The target was a phage protein from Lactococcus lactis, possibly a single domain of it. Its binding site was mostly helical, mixing hydrophobic and charged side chains, and included a short loop.

Target sequence: MQEVQAKIQLNGFTVRITEGVTIFFESSQENVTRLMSINESDSGLNTLKKRAEQTLKPIDAKIQKAAKENSLQPEMIKESVAAQVNIARELYEYIYGAGIFEDLYSKIHDVTFWLENAEEIFQATLRGLDADAKVRQRRMLNAQKKYINKKNKKRKR

The starting design was an 88-residue minibinder that laid its second helix along this site.

Starting sequence: RSPYFRISLGDIKVEIDRNLREVKVTGDDADAVEEAVAEARDILEEDDDDDDRGEDFLTVVPFKIQIAFISNLFDRLSSLFDRRFDRR

This is the structural model for those sequences.
Amino acid sequence: MQEVQAKIQLNGFTVRITEGVTIFFESSQENVTRLMSINESDSGLNTLKKRAEQTLKPIDAKIQKAAKENSLQPEMIKESVAAQVNIARELYEYIYGAGIFEDLYSKIHDVTFWLENAEEIFQATLRGLDADAKVRQRRMLNAQKKYINKKNKKRKR
Amino acid sequence: RSPYFRISLGDIKVEIDRNLREVKVTGDDADAVEEAVAEARDILEEDDDDDDRGEDFLTVVPFKIQIAFISNLFDRLSSLFDRRFDRR
């Protein structure tokens, strides 16, 4: 029995976070247009910001009070970390897709890393998007050249 | 290193000299200035008591993410995407 398989590749690019840790961004029209509206969308950055602030405000106030009173407990830090993990998850999964942050967090178990470096990571993703667009344009131009050359060769024969 | 703190909040500027234990507040709103003076003096008084273990605990546990950081992060990300997409 013989199997024929088409070579199918997802459109996108890989962002290297650090050695051995990468994120694939699928550069579909759906994903790009979602990013283009990230500031205007009802589920975008403004909504995520408000939710993050609402979550952290009481937690941060509790921690600051306990620190001032020398009564800070590890459970208060755990609660803060859990909230930060949820914030990072919502942020990264908005950009890269549902389910991805659990994998990222398993590779670097440090929510401070993901939040402190988010701007740089997303900036690299946007640079990758620019580079990916140029590669697609060049591929399209090369394919057009091949078709024109093949057509000219048939005509002269 | 300078023991000076400089905080700007709108039209109000707060300078704290920890060596001289002095607070200088300038601004256009007398009530806001009075409130800022009281807050700045509380900072100086906490500094006198500040071998406190709560601060040491936060230093040992790498807990750096606060609501101000998060708010600033989202504002920076919003600007990043606005600049990239030229928002039409």

All structures and binding outcomes here came from computational prediction, not measurement. Each mutant was made from, and compared with, the parent sequence, meaning the best design up to that point. Mutations always refer to the binder.

## Mutant 1: V61L, F69L

V61L and F69L together had a neutral predicted effect, so the parent sequence stayed. Binder V61 had only grazed target I77, while F69 had rested on target L115 and E116. Neither leucine made a lasting contact, but the binder shifted and its residues 8 to 10 took up L115 and E116, perhaps compensating.

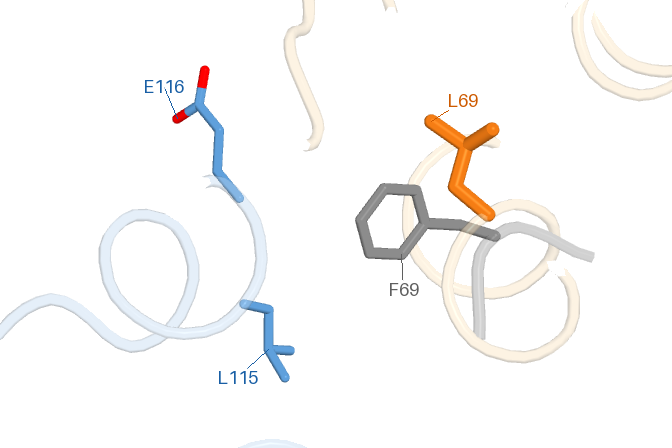
F69L beside target L115 and E116, with the old side chain gray, the new one orange and target residues blue. Throughout, dashed lines are the polar contacts of just the one model drawn; the text counts only contacts that most of the models share.

## Mutant 2: Q66E, R76Y, L77M

Q66E, R76Y and L77M were predicted to destabilize the complex severely and were discarded. Binder R76 had formed a salt bridge with target E119, and L77 had nestled against target L91, E119 and F122. Tyrosine cannot supply that charge, and E66 put an acid near target D60. With no reliable pose for the mutant, these remained possible causes only.

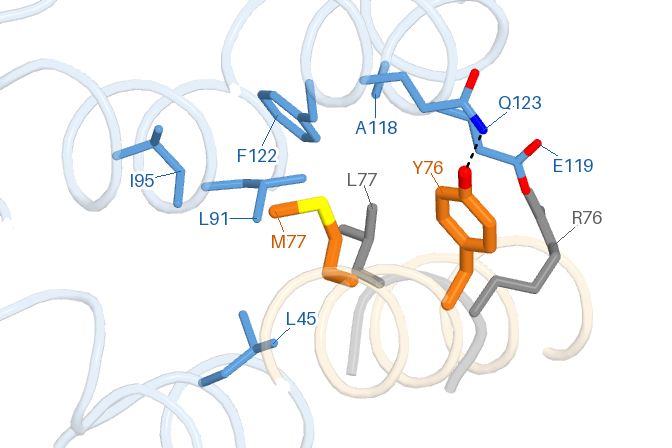
L77M and R76Y with target L91, E119 and F122.

## Mutant 3: L73K, F85N

With L73K and F85N, the design underperformed badly in silico and was dropped. Binder L73 had covered target L115, and F85 had lain across target L35, M36 and L126. No dependable pose emerged, plausibly because polar side chains now faced two greasy patches.

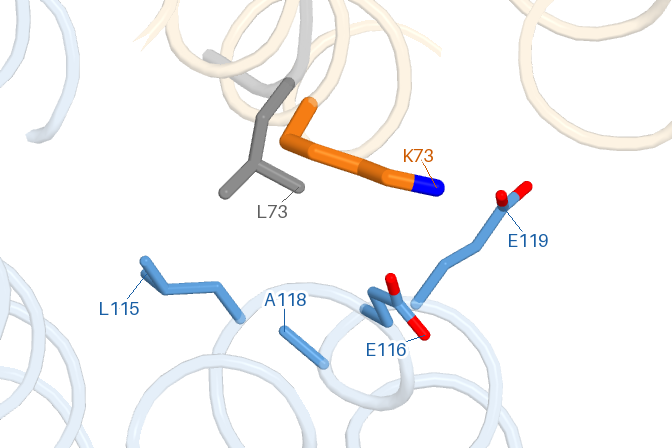
L73K near target L115, A118 and E119.

## Mutant 4: R53Q, L58K

R53Q and L58K left predicted stability essentially unchanged and were not kept. Binder position 53 had no persistent contact before or after. K58 gave up the leucine's contact with target L72, while binder R6 gained a salt bridge to target E116, so the loss was apparently minor or offset.

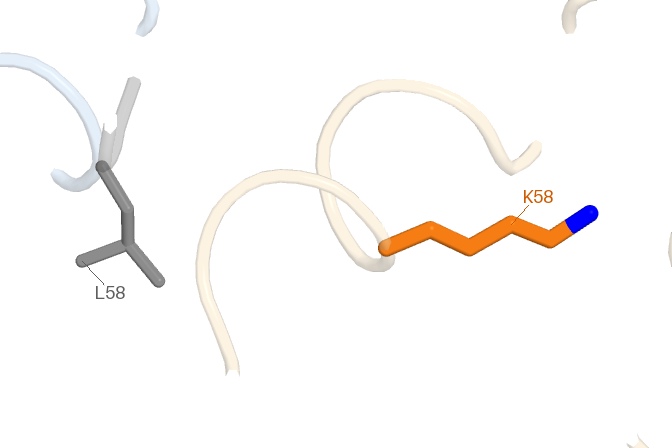
L58K, with the old binder laid onto the new pose and no target residue close enough to draw.

## Mutant 5: R53K, F74N, R87I

The predicted effect of R53K, F74N and R87I was strongly negative, and the parent sequence stood. The mutant could not be placed with confidence. Neither binder arginine had held the target steadily, whereas F74 had filled a pocket formed by target L45, L48, K49 and I87. Swapping that ring for a small, polar asparagine was the likeliest cause.

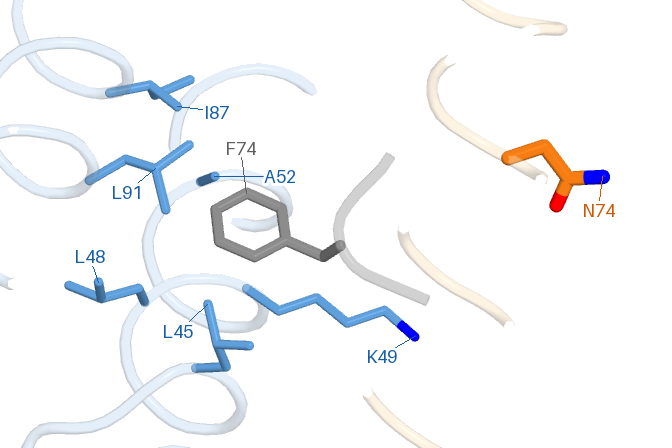
F74N, laid onto the parent's pose, among target L45, L48, K49 and I87.

## Mutant 6: F57R, F74P, R76M

F57R, F74P and R76M underperformed by a wide margin in silico and were rejected. They removed the binder's aromatic contact with target L72 and I77, its pocket-filling ring, and its charge opposite target E119. Proline also disrupts helical hydrogen bonding. The pose was too uncertain to apportion blame.

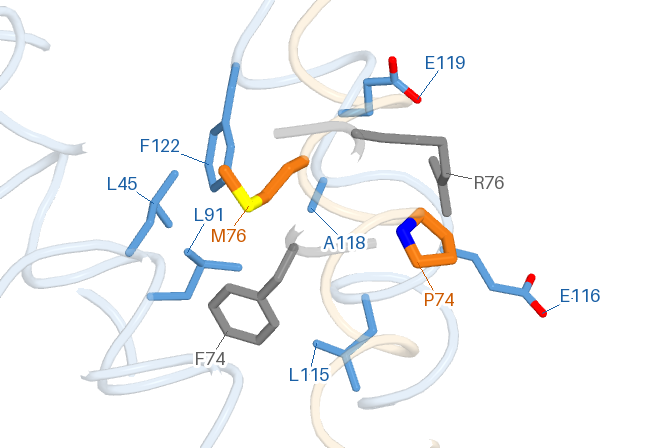
F74P and R76M, laid onto the parent's pose, near target L45, L91 and E119.

## Mutant 7: V61A, F85Y

For V61A and F85Y the predicted effect was negative, and neither was retained. Tyrosine added a hydroxyl where binder F85 had met nonpolar target L35, M36 and L126, which may have been unfavorable. Alanine trimmed a residue that scarcely reached the target. No trustworthy pose was available to separate the two.

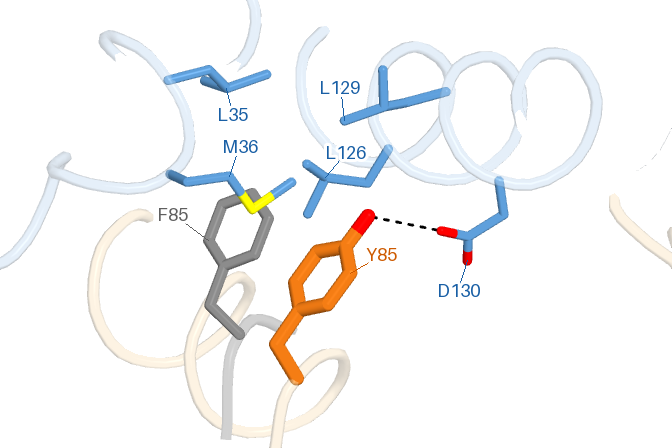
F85Y beside target L35, M36 and L126.

## Mutant 8: I65V, R76M

I65V and R76M were predicted to destabilize the complex and were set aside. Binder V65 picked up a contact with target D60 that isoleucine had lacked. M76 still lay against target E119 but could not form the salt bridge, suggesting that the charge mattered beyond simple packing.

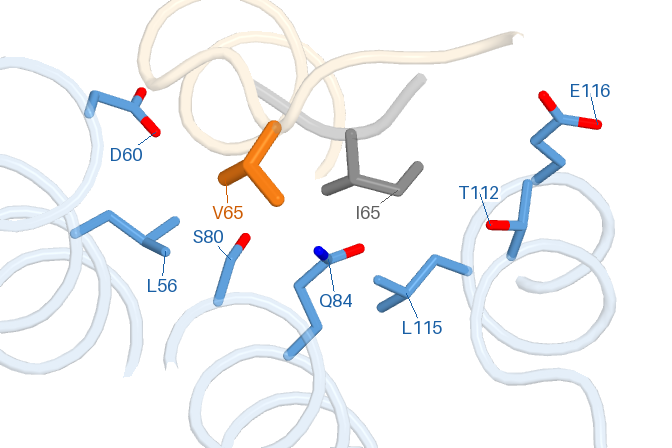
I65V near target L56, D60 and Q84.

## Mutant 9: I67H, F69L

Carrying I67H and F69L, this mutant outperformed in silico and became the parent sequence. Binder I67 had sat against target E53, K57 and D60, charged neighbors for a hydrocarbon. In a shifted pose, H67 leaned on target L56 and hydrogen bonded to target D60 and S80. Binder E46 and D56 also gained hydrogen bonds, to target Q64 and S71 respectively. L69 again made no lasting contact, so histidine was the likelier contributor, although it was never tested alone.

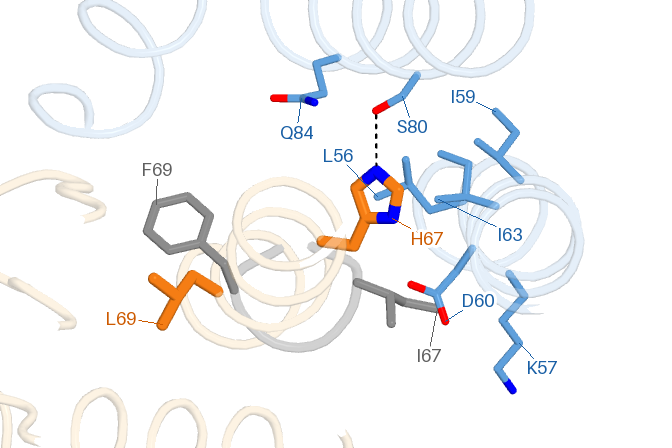
I67H and F69L, with target L56, D60 and S80.

## Mutant 10: F74L, L77N, F85M

F74L, L77N and F85M had a sharply negative predicted effect and went no further. Together they shrank the binder's pocket residue, put an amide against target L91 and F122, and removed the ring over target L35 and M36. Cumulative loss of hydrophobic packing could explain why no convincing pose remained.

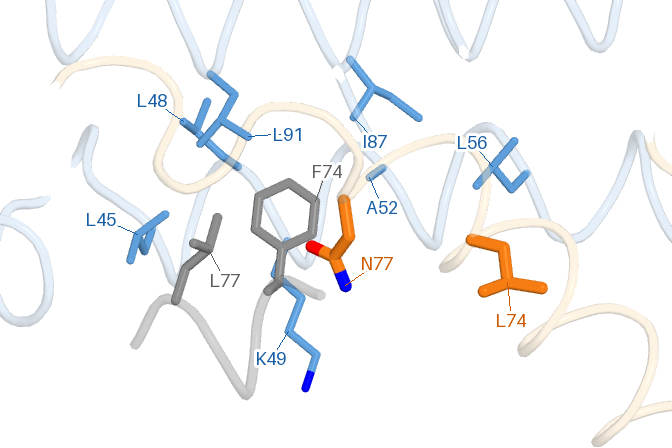
F74L and L77N, laid onto the parent's pose, near target L45, I87 and L91.

## Mutant 11: S8K, K64H, I70H

S8K, K64H and I70H were predicted to be highly destabilizing, leaving the parent sequence in place. Binder S8 had been peripheral, but K64 had paired with target D60 and Q64, and I70 had packed among target L56, Q84 and L115. Histidine, being mostly uncharged yet polar, probably replaced neither well, though the pose was unresolved.

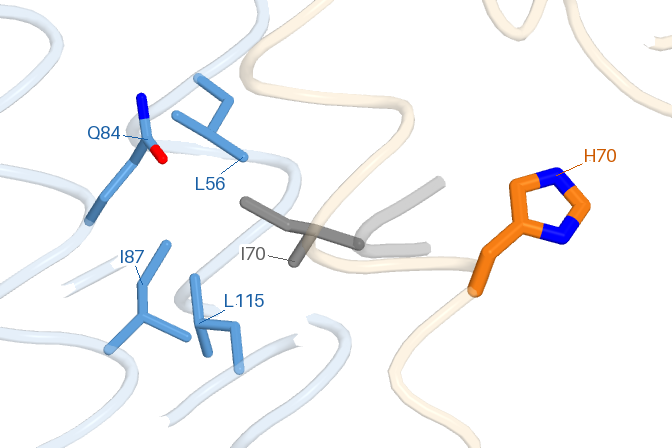
I70H, laid onto the parent's pose, among target L56, Q84, I87 and L115.

## Mutant 12: I70V, L77F, F85S

The combination of I70V, L77F and F85S underperformed heavily in silico and was abandoned. Valine offered less bulk to target L56 and L115, phenylalanine may have crowded target L91 and F122, and serine offered little to the patch around target L35. Without a credible pose, none could be singled out.

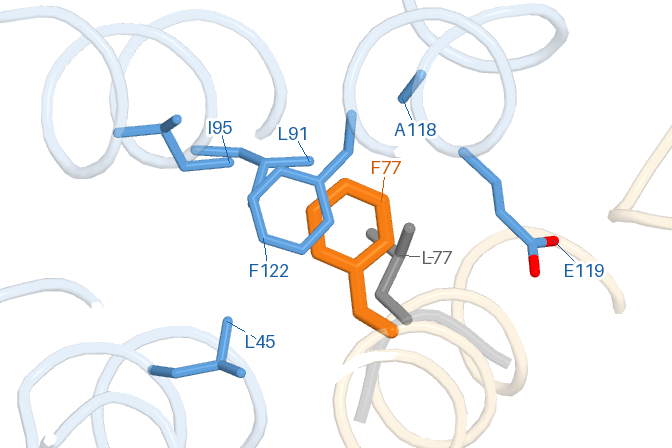
L77F near target L91, E119 and F122.

## Mutant 13: D56Q, F57M, V61F

D56Q, F57M and V61F were predicted to stabilize the complex, and all three entered the parent sequence. Binder Q56 kept the aspartate's hydrogen bonds to the backbone of target S71 and L72 and added one to target N70; an amide can donate as well as accept. M57 settled on target A67 and K68, where F57 had merely brushed A67. Position 61 remained out of steady contact, and binder E46 lost its bond to target Q64. A closer fit around the target loop plausibly explained the gain.

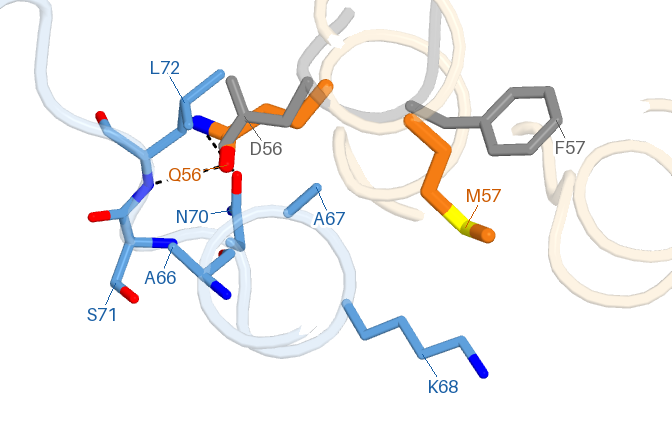
D56Q and F57M beside target A67, K68, N70, S71 and L72.

## Mutant 14: N19R, F74P

N19R and F74P produced a large negative predicted effect and were not adopted. Binder position 19 had no steady target contact either way. P74 still touched target L48 and K49 but lost target L45, A52 and I87, and binder K64 lost its salt bridge to target D60. An underfilled pocket and a strained helix were the probable causes.

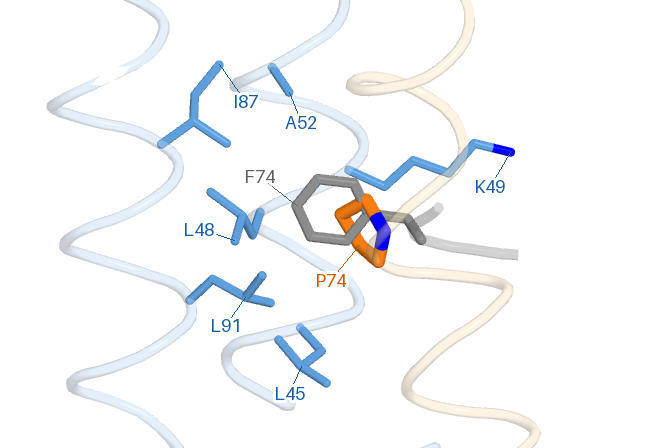
F74P among target L45, L48, K49, A52 and I87.

## Mutant 15: V60A, F74P

V60A with F74P also underperformed greatly in silico and was discarded. Binder A60 lost the valine's packing on target I63, A67 and L72, making only a backbone hydrogen bond to target Q64. P74 reached just L45 and K49 of the target pocket. New contacts elsewhere, including binder L73 on target L91, apparently could not compensate.

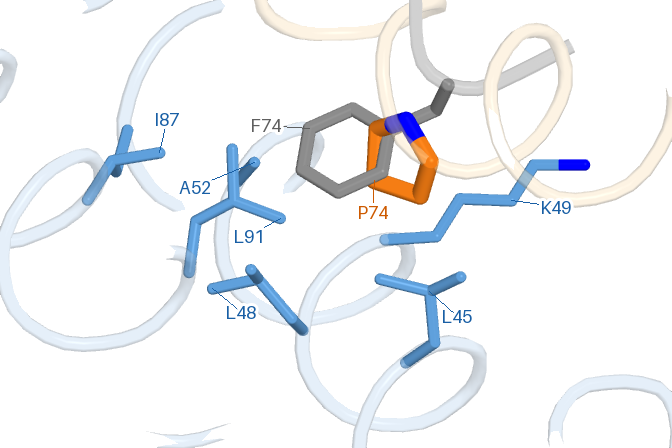
F74P facing target L45, K49 and I87.

## Mutant 16: E55P, D82N

E55P and D82N were predicted to destabilize the complex markedly, so the parent sequence remained. Binder N82 gained a hydrogen bond to target N39, and position 55 had no stable contact before or after. However, binder R53 lost target K68 and N70, and binder D11 approached the like-charged target E119. Proline may have distorted the helix, as the mutated residues' own contacts did not explain the result.

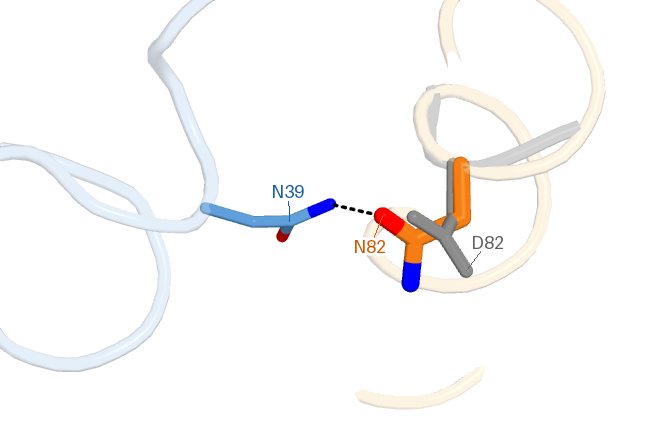
D82N beside target N39.

## Mutant 17: H67S, R76K

The predicted effect of H67S and R76K was steeply negative, and both were dropped. Binder S67 hardly reached target L56 and D60 and lacked the histidine's hydrogen bonds. K76 touched target E119 but formed no salt bridge despite its charge, and the pose moved. Both replacements may have been too short for these polar partners.

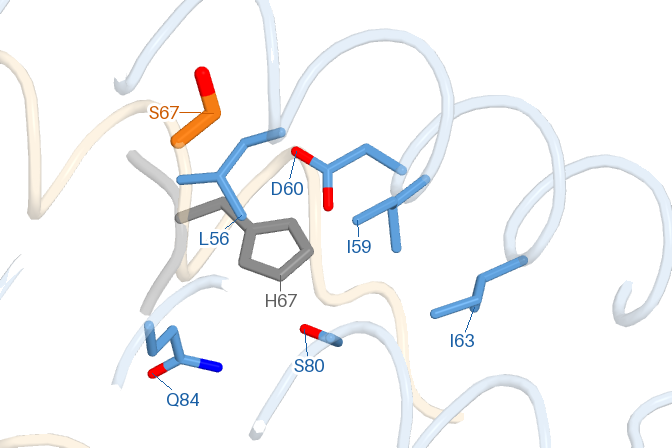
H67S near target L56, D60 and S80.

## Mutant 18: R84I, F85L

R84I and F85L performed on a par with the parent sequence in silico and did not replace it. Binder I84 kept target L126 but lost the salt bridge to target D130. L85 held target M36 and L126 while releasing L35 and L129. This end of the interface seemed to tolerate smaller hydrophobic residues.

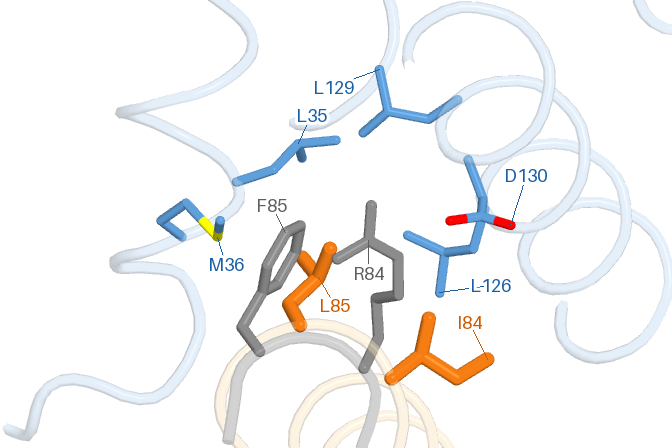
F85L and R84I with target L35, M36, L126, L129 and D130.

## What the target wanted

The best design was mutant 13, carrying D56Q, F57M, V61F, I67H and F69L. It far outperformed the starting design in silico, with a confidently predicted interface.

Final sequence: RSPYFRISLGDIKVEIDRNLREVKVTGDDADAVEEAVAEARDILEEDDDDDDRGEQMLTVFPFKIQHALISNLFDRLSSLFDRRFDRR

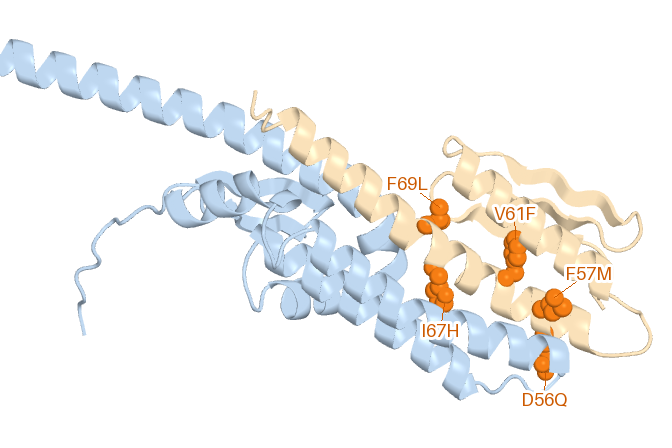
The final complex, with the target pale blue, the binder pale orange and side chains that differ from the start as orange spheres.

The predictions favored a hydrophobic stripe along the binder's second helix: I70, L73, F74, L77, L80, F81 and F85. Every mutant that replaced F74 fared much worse, pointing to a large ring for the pocket around target L45 and I87. Binder position 85 accepted leucine, while L80 and F81 went untested.

Beside that stripe, the predictions favored polar side chains long enough to reach their partners: binder H67 for target D60 and S80, K64 for target D60 and Q64, and R76 for target E119. Around the target loop they favored binder Q56, M57 and V60. The salt bridge to target D130 appeared dispensable.

Because mutations always came in groups, these assignments were inferences. Within that limit, the predictions argued against prolines in the binding helix, polar residues in the hydrophobic stripe, and shortening binder H67 or R76.